Antibody Fv mutations against an Azospirillum EfeO-type cupredoxin-like protein

A phenylalanine on a β-strand stood out in the target site, forming a hydrophobic patch with a leucine amid prolines and acidic side chains. The target was an EfeO-type cupredoxin-like domain-containing protein from Azospirillum, possibly a single domain of it, and the binder was an antibody Fv. All structures and binding outcomes were computational predictions, not measurements.

Target sequence: MSAAASPTLAGDDPSFIIEFNDGTMSPQRLEVPADTRFELRLVNKGRTPAEFESLPLRKEKVLAPESESFMVIKGLDPGEYPFFDDFHPEAPPAVLVAK

Starting Fv: VH: EVQLQESGPSLVKPSQTLSLTCSVTGDSVTRNYWSWIRKFPGNKLEYMGYIGLLGDTGYHPSLKSRISITRDTSKNQYYLQLNSVTTEDTATYYCARFAFDYWGQGTSVTVSS VL: DIVLTQSPATLSVTPGDSVSLSCRASQSIDEKLHWYQQKSHESPRLLIKYVKYLESGIPSRFSGSGSGTDFTLSINSVETEDFGMYFCQQKSSQLYTFGGGTKLEIK

Modelled complex:
Amino acid sequence: MSAAASPTLAGDDPSFIIEFNDGTMSPQRLEVPADTRFELRLVNKGRTPAEFESLPLRKEKVLAPESESFMVIKGLDPGEYPFFDDFHPEAPPAVLVAK
Amino acid sequence: EVQLQESGPSLVKPSQTLSLTCSVTGDSVTRNYWSWIRKFPGNKLEYMGYIGLLGDTGYHPSLKSRISITRDTSKNQYYLQLNSVTTEDTATYYCARFAFDYWGQGTSVTVSS
Amino acid sequence: DIVLTQSPATLSVTPGDSVSLSCRASQSIDEKLHWYQQKSHESPRLLIKYVKYLESGIPSRFSGSGSGTDFTLSINSVETEDFGMYFCQQKSSQLYTFGGGTKLEIK
Repeated sequence: MSAAASPTLAGDDPSFIIEFNDGTMSPQRLEVPADTRFELRLVNKGRTPAEFESLPLRKEKVLAPESESFMVIKGLDPGEYPFFDDFHPEAPPAVLVAK
Repeated sequence: EVQLQESGPSLVKPSQTLSLTCSVTGDSVTRNYWSWIRKFPGNKLEYMGYIGLLGDTGYHPSLKSRISITRDTSKNQYYLQLNSVTTEDTATYYCARFAFDYWGQGTSVTVSS
Repeated sequence: DIVLTQSPATLSVTPGDSVSLSCRASQSIDEKLHWYQQKSHESPRLLIKYVKYLESGIPSRFSGSGSGTDFTLSINSVETEDFGMYFCQQKSSQLYTFGGGTKLEIK
């Protein structure tokens, strides 16, 4: 009952979306799997630049107006990982919650 | 509108602890990251460290043994403590929001006997 | 440590001149460089984020360029209010190093 050993392809990762819109981030609380690699898709719908920045993740991505990007996050320990938009610092920080 | 204001002594003796307060209005110390920066004579700026949303801190490695950044959420203030100061710690001290879009006016501190 | 070297240390100009201020990083910082102005007796003022994104309220005569290790702040037609210190800052590492500054002064 041995399955053939196949490499796991990057396209099999769970994928989550964060939207930015001229000083808003949605969702404000995003649940992601702990200890699991996942893709984070970043969508800037606004007419101003935006940024995903998280100090505990050590991740940063600048988004041009009306653009998209993505990043791969390697397995996170369970916990909360705040992120913010440095182009819109008045916006409330959001959080990734790894469970 | 976000405003930051530093307060504390202007003169501290060597080997003592420098203690400064940053009072924040127009934002919450629990809803952002907050920094301390200093400017030495001769216009050199040094990032000292931060305190974040969860009370988490990060410090410049050269200061890690002497620095403490704390907060009081009920007063909407955060604090700098720098132990065992020397004349090399003479500087203007600034508090700033982590995006560096808002700074306090700065407070001049001289370390002298 | 990432070292930011600004040049020249002092730049003397007449109002109306166009100028460029240099910032060089000791290693690549991609585009993670910001520019600040500090006038006498004032706190630093953020001018430009990430090389080229002008902050709200900053006049369009300011612009930035560069990537990797070599960065430039340009002021087209200097105004009397522009005299003061200019600092670059990197955010590629958690140390957030500042350059030594360029003093822009009236000739």

Residues were numbered sequentially along each chain, not by an antibody scheme. At the start, heavy-chain Tyr33 and Phe98 lay against that patch, target Leu55 and Phe84, while the light chain reached target Glu51, Glu60, Asp86 and Phe87, among others. Each candidate was made from, and compared with, the best design so far, called the baseline.

Candidate 1. Heavy-chain Tyr50→Ile in CDR-H2 and Phe98→Val in CDR-H3 reduced predicted binding. Both original rings had rested on target Leu55, and heavy-chain Phe98 also on target Phe84. Smaller aliphatic groups may have covered the patch poorly, but the complex could not be modelled reliably enough to tell. The starting design remained the baseline.

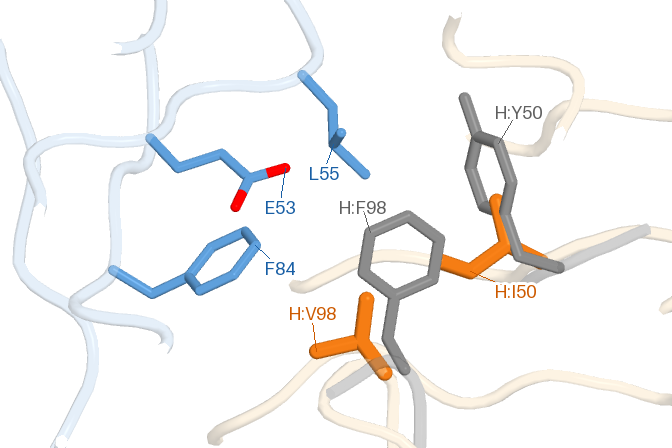
Heavy-chain Tyr50→Ile and Phe98→Val with target Glu53, Leu55 and Phe84, showing old side chains in gray, new ones in orange and target residues in blue. Each close-up shows one of several predicted models, with close polar atoms joined by dashes; the text counts only contacts that most of the models share.

Candidate 2. With heavy-chain Leu54→Thr in CDR-H2 and light-chain Lys49→Leu in the framework, the design scored below the baseline and was dropped. The original leucine had touched target Pro82, while the lysine had hydrogen-bonded to the target Asp86 backbone and leaned on target Phe87. A leucine side chain cannot donate that bond, although the modelled placement was too uncertain to show what was lost.

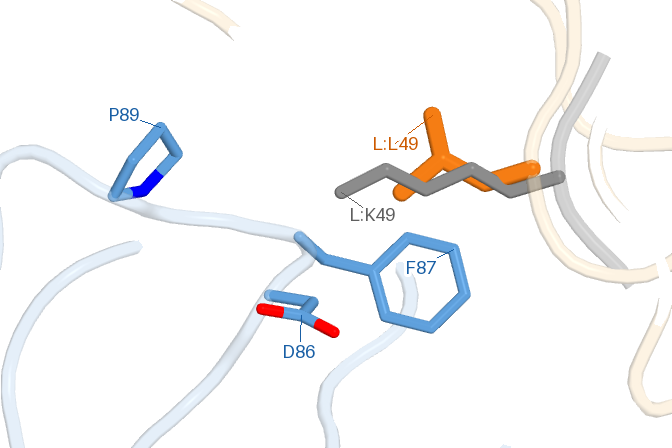
Light-chain Lys49→Leu with target Asp86, Phe87 and Pro89.

Candidate 3. Heavy-chain Ala99→Asn and Tyr102→His, both in CDR-H3, left predicted binding essentially unchanged. The asparagine exchanged alanine's contact with target Pro89 for a hydrogen bond to target Asp86, and heavy-chain Asp101 also left that proline. Neither residue at heavy-chain position 102 consistently reached the target. Gain and loss may have cancelled, and the baseline stood.

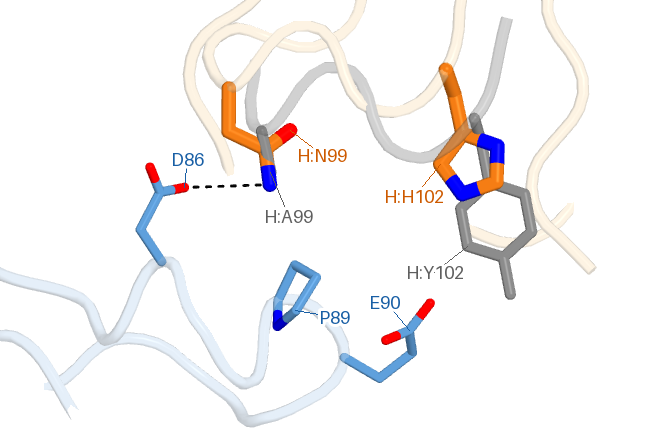
Heavy-chain Ala99→Asn and Tyr102→His with target Asp86, Pro89 and Glu90.

Candidate 4. Heavy-chain Asn32→Arg in CDR-H1 and Phe98→Tyr improved predicted binding. Where the asparagine had only grazed target Pro89, the long arginine hydrogen-bonded to the backbone of target Pro89, Glu90 and Ala91. The tyrosine preserved the ring contacts with target Leu55 and Phe84. The new hold on the loop was a plausible cause, though neither mutation was tested alone. Both entered the baseline.

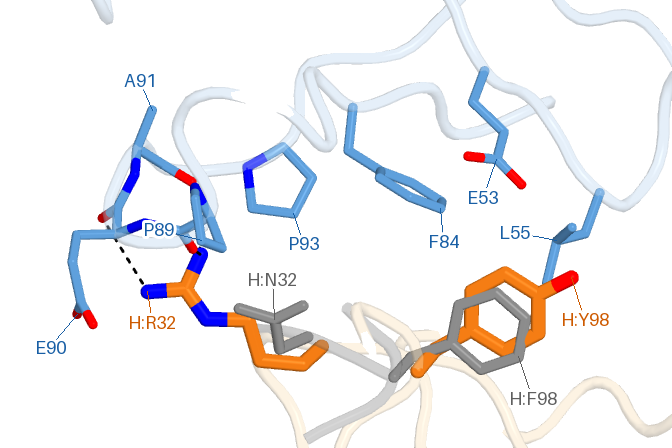
Heavy-chain Asn32→Arg and Phe98→Tyr with target Leu55, Phe84, Pro89, Glu90 and Ala91.

Candidate 5. Heavy-chain Ala99→Pro with light-chain Lys49→Pro was computed to be strongly unfavorable and was discarded. The light-chain proline lost the hydrogen bond to the target Asp86 backbone, and heavy-chain position 99 shifted from target Pro89 to Asp86. Heavy-chain Tyr98 gained a bond to target Glu53, but heavy-chain Arg32 lost those to target Glu90 and Ala91. Proline's restricted backbone may have disturbed the wider fit.

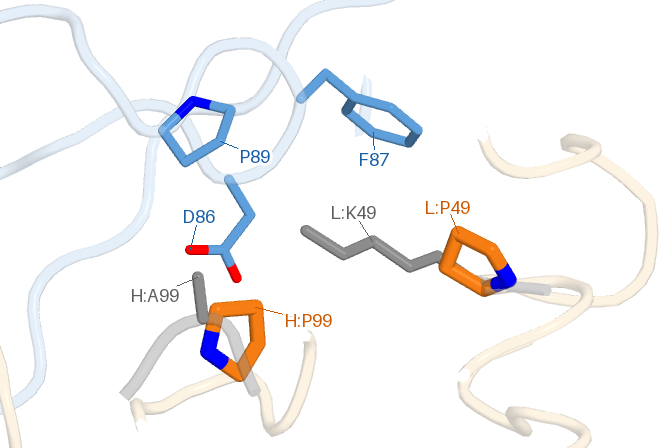
Heavy-chain Ala99→Pro and light-chain Lys49→Pro with target Asp86, Phe87 and Pro89.

Candidate 6. On its own, heavy-chain Arg32→Ile was predicted to boost binding. The isoleucine gave up arginine's backbone bonds and settled against target Phe84. Neighboring heavy-chain Arg31 took over the loop, bonding to the backbone of target Pro89 and Ala91 and lying along Glu90. CDR-H1 thus appeared to gain hydrophobic contact while retaining a polar anchor. The mutation was carried forward.

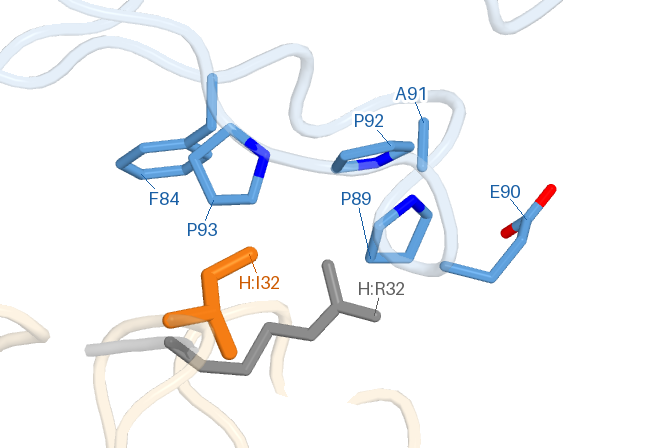
Heavy-chain Arg32→Ile with target Phe84 and the target loop from Pro89 to Pro93.

Candidate 7. Heavy-chain Tyr33→Phe in CDR-H1 and Tyr98→Asn made the Fv much less likely to bind, by the model. The phenylalanine stayed on the patch and added target Pro56 and Pro82. The short asparagine, however, scarcely reached the patch and lacked the hydrogen bond that heavy-chain Tyr98 made to target Glu53 in this baseline. Heavy-chain Ile32 also lost target Phe84. Either mutation could have contributed, and neither was kept.

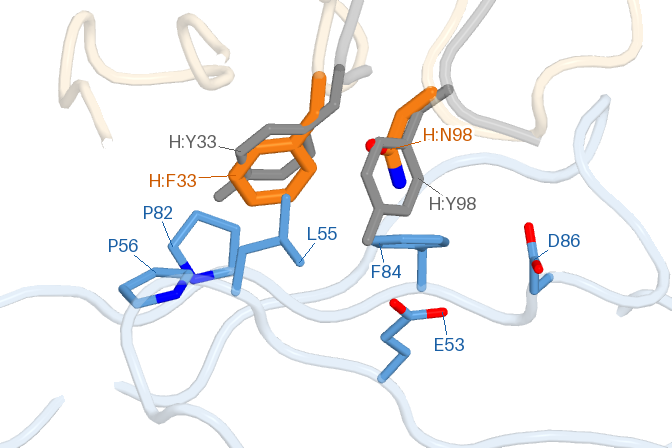
Heavy-chain Tyr33→Phe and Tyr98→Asn with target Glu53, Leu55, Pro56, Pro82 and Phe84.

Candidate 8. The pairing of heavy-chain Arg31→Ser in CDR-H1 with light-chain Lys49→Arg scored far below the baseline and was set aside. The serine lost the backbone bonds to target Pro89 and Ala91 and merely brushed Pro93. Since the new arginine retained lysine's contacts and added a salt bridge to target Asp86, the missing loop anchor seemed the likelier cause.

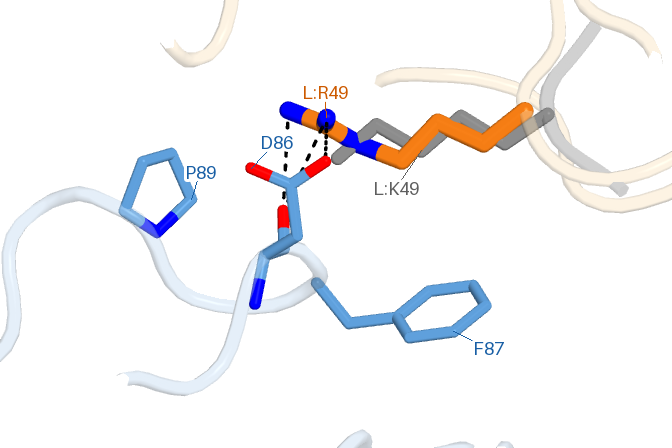
Light-chain Lys49→Arg with target Asp86, Phe87 and Pro89.

Candidate 9. With heavy-chain Leu53→Ile in CDR-H2 and light-chain Tyr50→Ala in CDR-L2, the design scored above the baseline and replaced it. Isoleucine touched target Pro82 and Pro93 as leucine had. Alanine still met target Val62 and Phe87 but gave up tyrosine's hydrogen bond to target Glu51, and light-chain Gln94 lost a bond to the target Leu55 backbone. These contacts did not explain the gain.

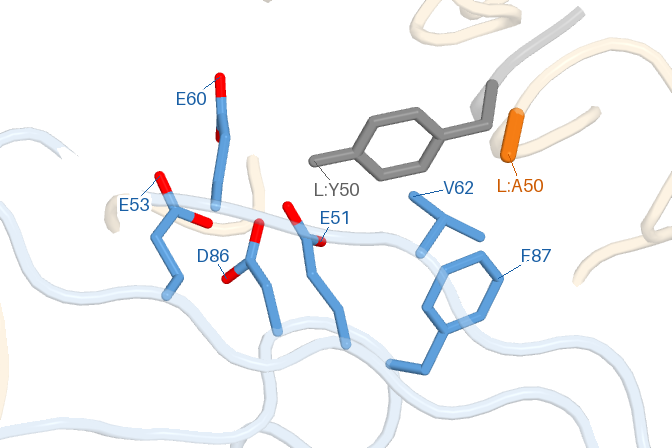
Light-chain Tyr50→Ala with target Glu51, Val62 and Phe87.

Candidate 10. Heavy-chain Ile32→Val and Arg97→Asn, the latter in CDR-H3, sharply reduced predicted binding. Valine, one carbon smaller, no longer reached target Phe84. In the baseline the arginine had rested on target Pro89 and formed a salt bridge with Glu90, whereas the neutral asparagine made no lasting contact. Both losses probably mattered, but their shares were unresolved. The baseline was retained.

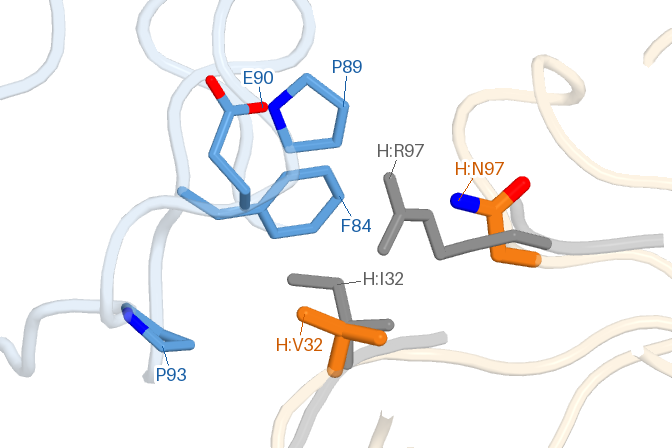
Heavy-chain Ile32→Val and Arg97→Asn with target Phe84, Pro89, Glu90 and Pro93.

Candidate 11. The single mutation heavy-chain Tyr33→Lys was predicted to diminish binding greatly and was not adopted. Tyrosine had spanned target Leu55 and Phe84. Lysine touched only the leucine, which heavy-chain Tyr98 in turn left while gaining contact with target Glu53 and Asp86. A flexible, charged side chain seemed a poor substitute for a flat ring on this nonpolar surface.

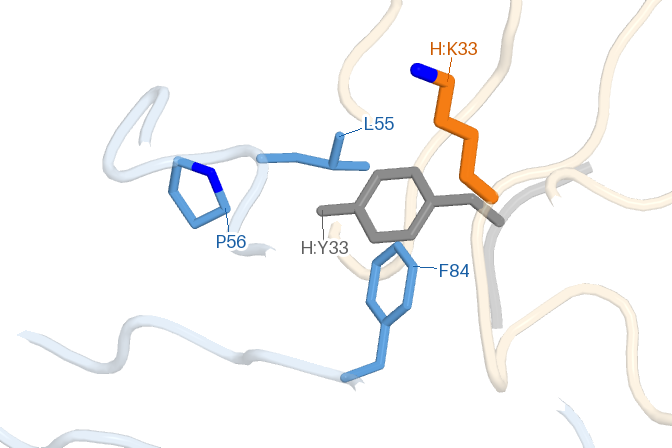
Heavy-chain Tyr33→Lys with target Leu55, Pro56 and Phe84.

Candidate 12. Heavy-chain Arg31→Lys with light-chain Lys91→Arg in CDR-L3 was computed to be highly unfavorable. The new lysine bonded to the backbone of target Glu90 instead of Pro89 and Ala91. The new arginine kept a salt bridge to target Asp86 and added one to Glu53. With charge conserved at both positions, geometry probably mattered, perhaps because arginine's forked tip can span backbone carbonyls more readily than lysine's amine. The baseline stayed.

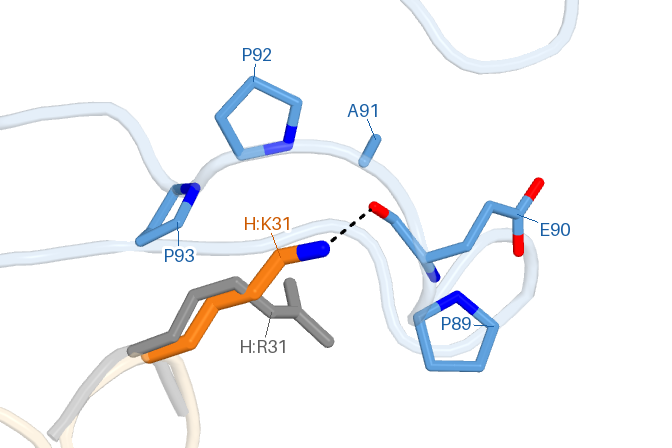
Heavy-chain Arg31→Lys with target Pro89, Glu90, Ala91 and Pro93.

Candidate 13. After heavy-chain Tyr33→Trp and Arg97→Lys, predicted binding was greatly reduced. Tryptophan covered the patch and spread onto target Pro56, Pro82 and Phe83. Lysine, despite its charge, lost the salt bridge to target Glu90 and hardly met Pro89. The broader ring either failed to offset that loss or carried a cost of its own, and both mutations were dropped.

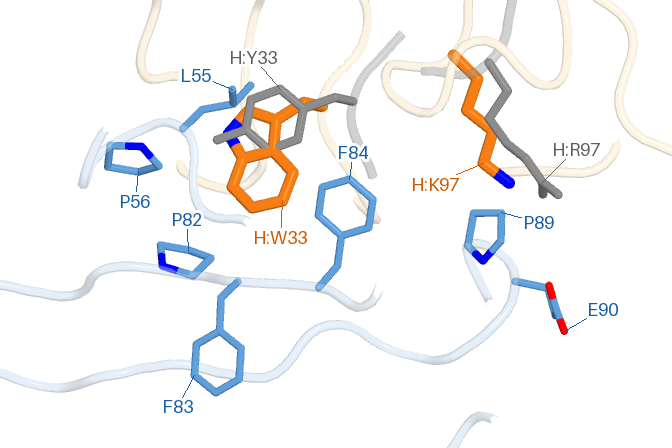
Heavy-chain Tyr33→Trp and Arg97→Lys with target Leu55, Phe84, Pro89 and Glu90.

Candidate 14. Heavy-chain Tyr33→Arg, made alone, scored far below the baseline and was rejected. Like lysine at this position, arginine held target Leu55 but not Phe84. Heavy-chain Ile32 also came off target Phe84, and heavy-chain Tyr50 and Tyr98 off target Leu55. This suggested that the original ring helped to seat the surrounding hydrophobic cluster.

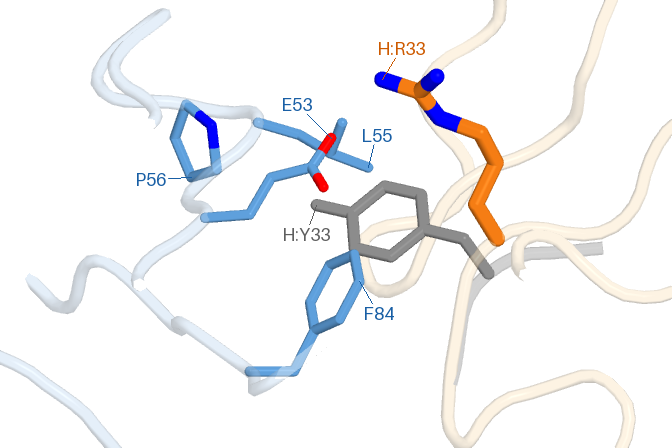
Heavy-chain Tyr33→Arg with target Glu53, Leu55, Pro56 and Phe84.

Candidate 15. Heavy-chain Ile32→Leu left the Fv less likely to bind, by the model. Leucine still touched target Phe84 and additionally reached Pro89, so the contacts gave no clear reason. As the two residues are isomers, isoleucine's branching near the backbone may simply have fitted better. Isoleucine remained in the baseline.

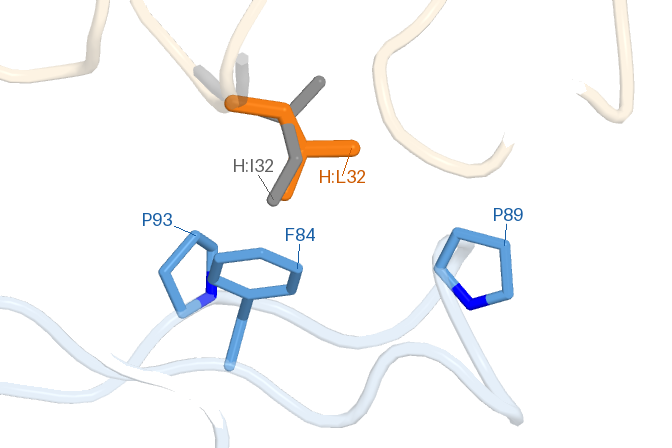
Heavy-chain Ile32→Leu with target Phe84, Pro89 and Pro93.

Candidate 16. Together, heavy-chain Arg31→Ile and Tyr33→Met were predicted to diminish binding severely. No dependable arrangement of the complex emerged, so the new contacts were unknown. Chemically, isoleucine could not reproduce arginine's hydrogen bonds to target Pro89 and Ala91, and methionine offered no ring for target Leu55 and Phe84. Neither was carried forward.

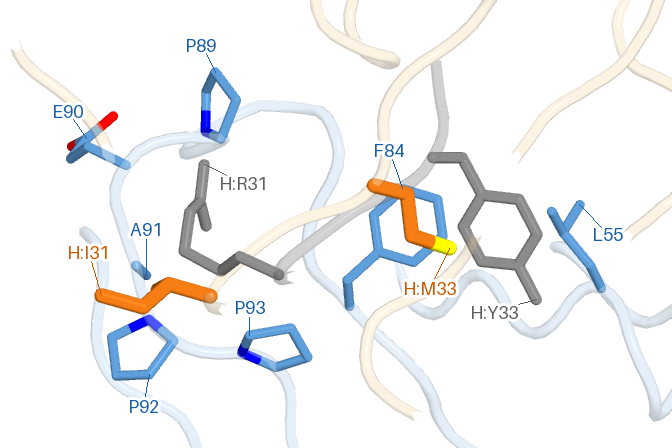
Heavy-chain Arg31→Ile and Tyr33→Met with target Leu55, Phe84, Pro89 and Ala91.

Candidate 17. Heavy-chain Tyr98→Leu and the light-chain reversion Ala50→Tyr reduced predicted binding. Leucine only skimmed target Leu55 and Phe84 and could not hydrogen-bond to Glu53. The restored tyrosine regained its bond to target Glu51, as did light-chain Gln94 to the target Leu55 backbone. The result was consistent with candidates 7 and 9 but isolated neither mutation. The baseline held.

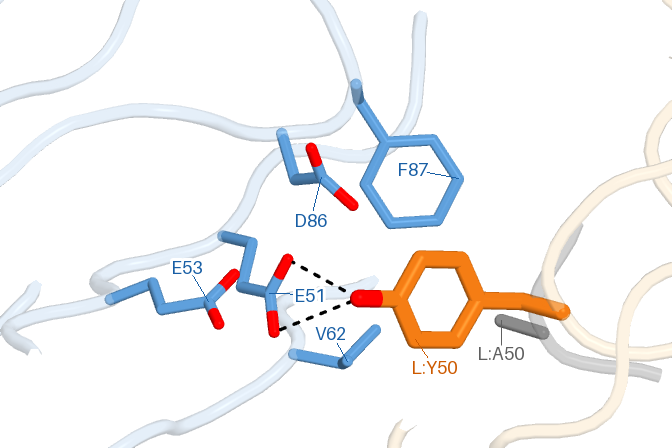
Light-chain Ala50→Tyr with target Glu51, Val62 and Phe87.

Candidate 18. Heavy-chain Leu54→Trp with light-chain Lys32→Tyr in CDR-L1 was computed to be unfavorable and was not kept. Tryptophan retained target Pro82 and added Glu80. Tyrosine replaced lysine's salt bridge to target Glu60 with a bond to its backbone and also touched target Val62, while heavy-chain Tyr98 lost its bond to target Glu53. The lost polar interactions may have outweighed the added packing.

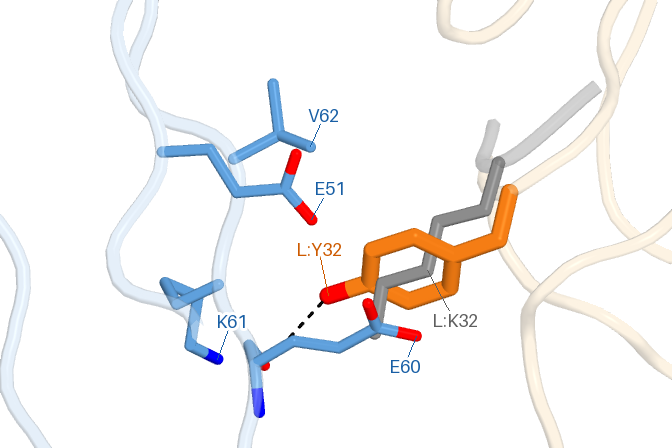
Light-chain Lys32→Tyr with target Glu51, Glu60, Lys61 and Val62.

The best design overall was candidate 9, which scored far above the start and had a confidently predicted interface. It carried heavy-chain Asn32→Ile (by way of arginine), Leu53→Ile and Phe98→Tyr, plus light-chain Tyr50→Ala.

Final Fv: VH: EVQLQESGPSLVKPSQTLSLTCSVTGDSVTRIYWSWIRKFPGNKLEYMGYIGILGDTGYHPSLKSRISITRDTSKNQYYLQLNSVTTEDTATYYCARYAFDYWGQGTSVTVSS VL: DIVLTQSPATLSVTPGDSVSLSCRASQSIDEKLHWYQQKSHESPRLLIKAVKYLESGIPSRFSGSGSGTDFTLSINSVETEDFGMYFCQQKSSQLYTFGGGTKLEIK

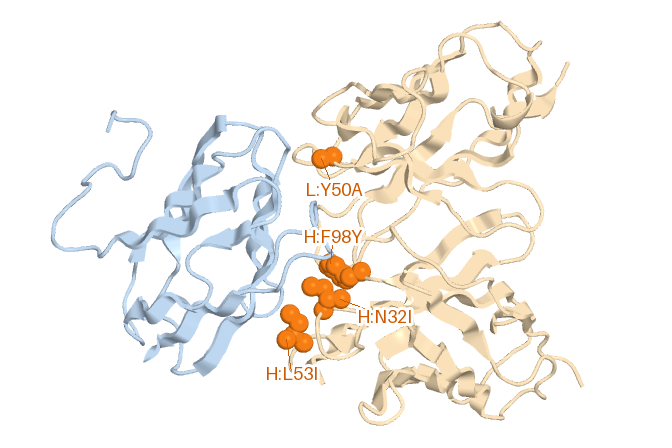
The whole final complex, with the target in pale blue, the binder in pale orange and side chains that differ from the start as orange spheres.

For this target, the predictions favored a hydrophobic center with specific polar contacts around it. Target Leu55 and Phe84 were best covered by heavy-chain Tyr33 and Tyr98, flanked by heavy-chain Ile32 and Tyr50, with the hydroxyl of heavy-chain Tyr98 reaching target Glu53. Single mutations gave the firmest evidence, favoring tyrosine over lysine or arginine at heavy-chain position 33, and isoleucine over arginine or leucine at heavy-chain position 32.

The remaining preferences rested on paired mutations and were less certain. The model favored arginine at heavy-chain position 31, to hydrogen-bond the backbone of target Pro89 and Ala91, and at heavy-chain position 97, to pair with target Glu90. Light-chain Lys32 and Lys91 balanced target Glu60 and Asp86, and light-chain Lys49 held the backbone of that aspartate. Aliphatic side chains sufficed elsewhere, with heavy-chain Ile53 and Leu54 on target Pro82 and light-chain Ala50 on target Val62 and Phe87.

The predictions disfavored designs that replaced the central rings with charged or smaller side chains, exchanged either anchoring arginine even for lysine, or put prolines at heavy-chain position 99 and light-chain position 49 together. They favored keeping the patch covered and the polar anchors intact over adding bulk or salt bridges at their expense.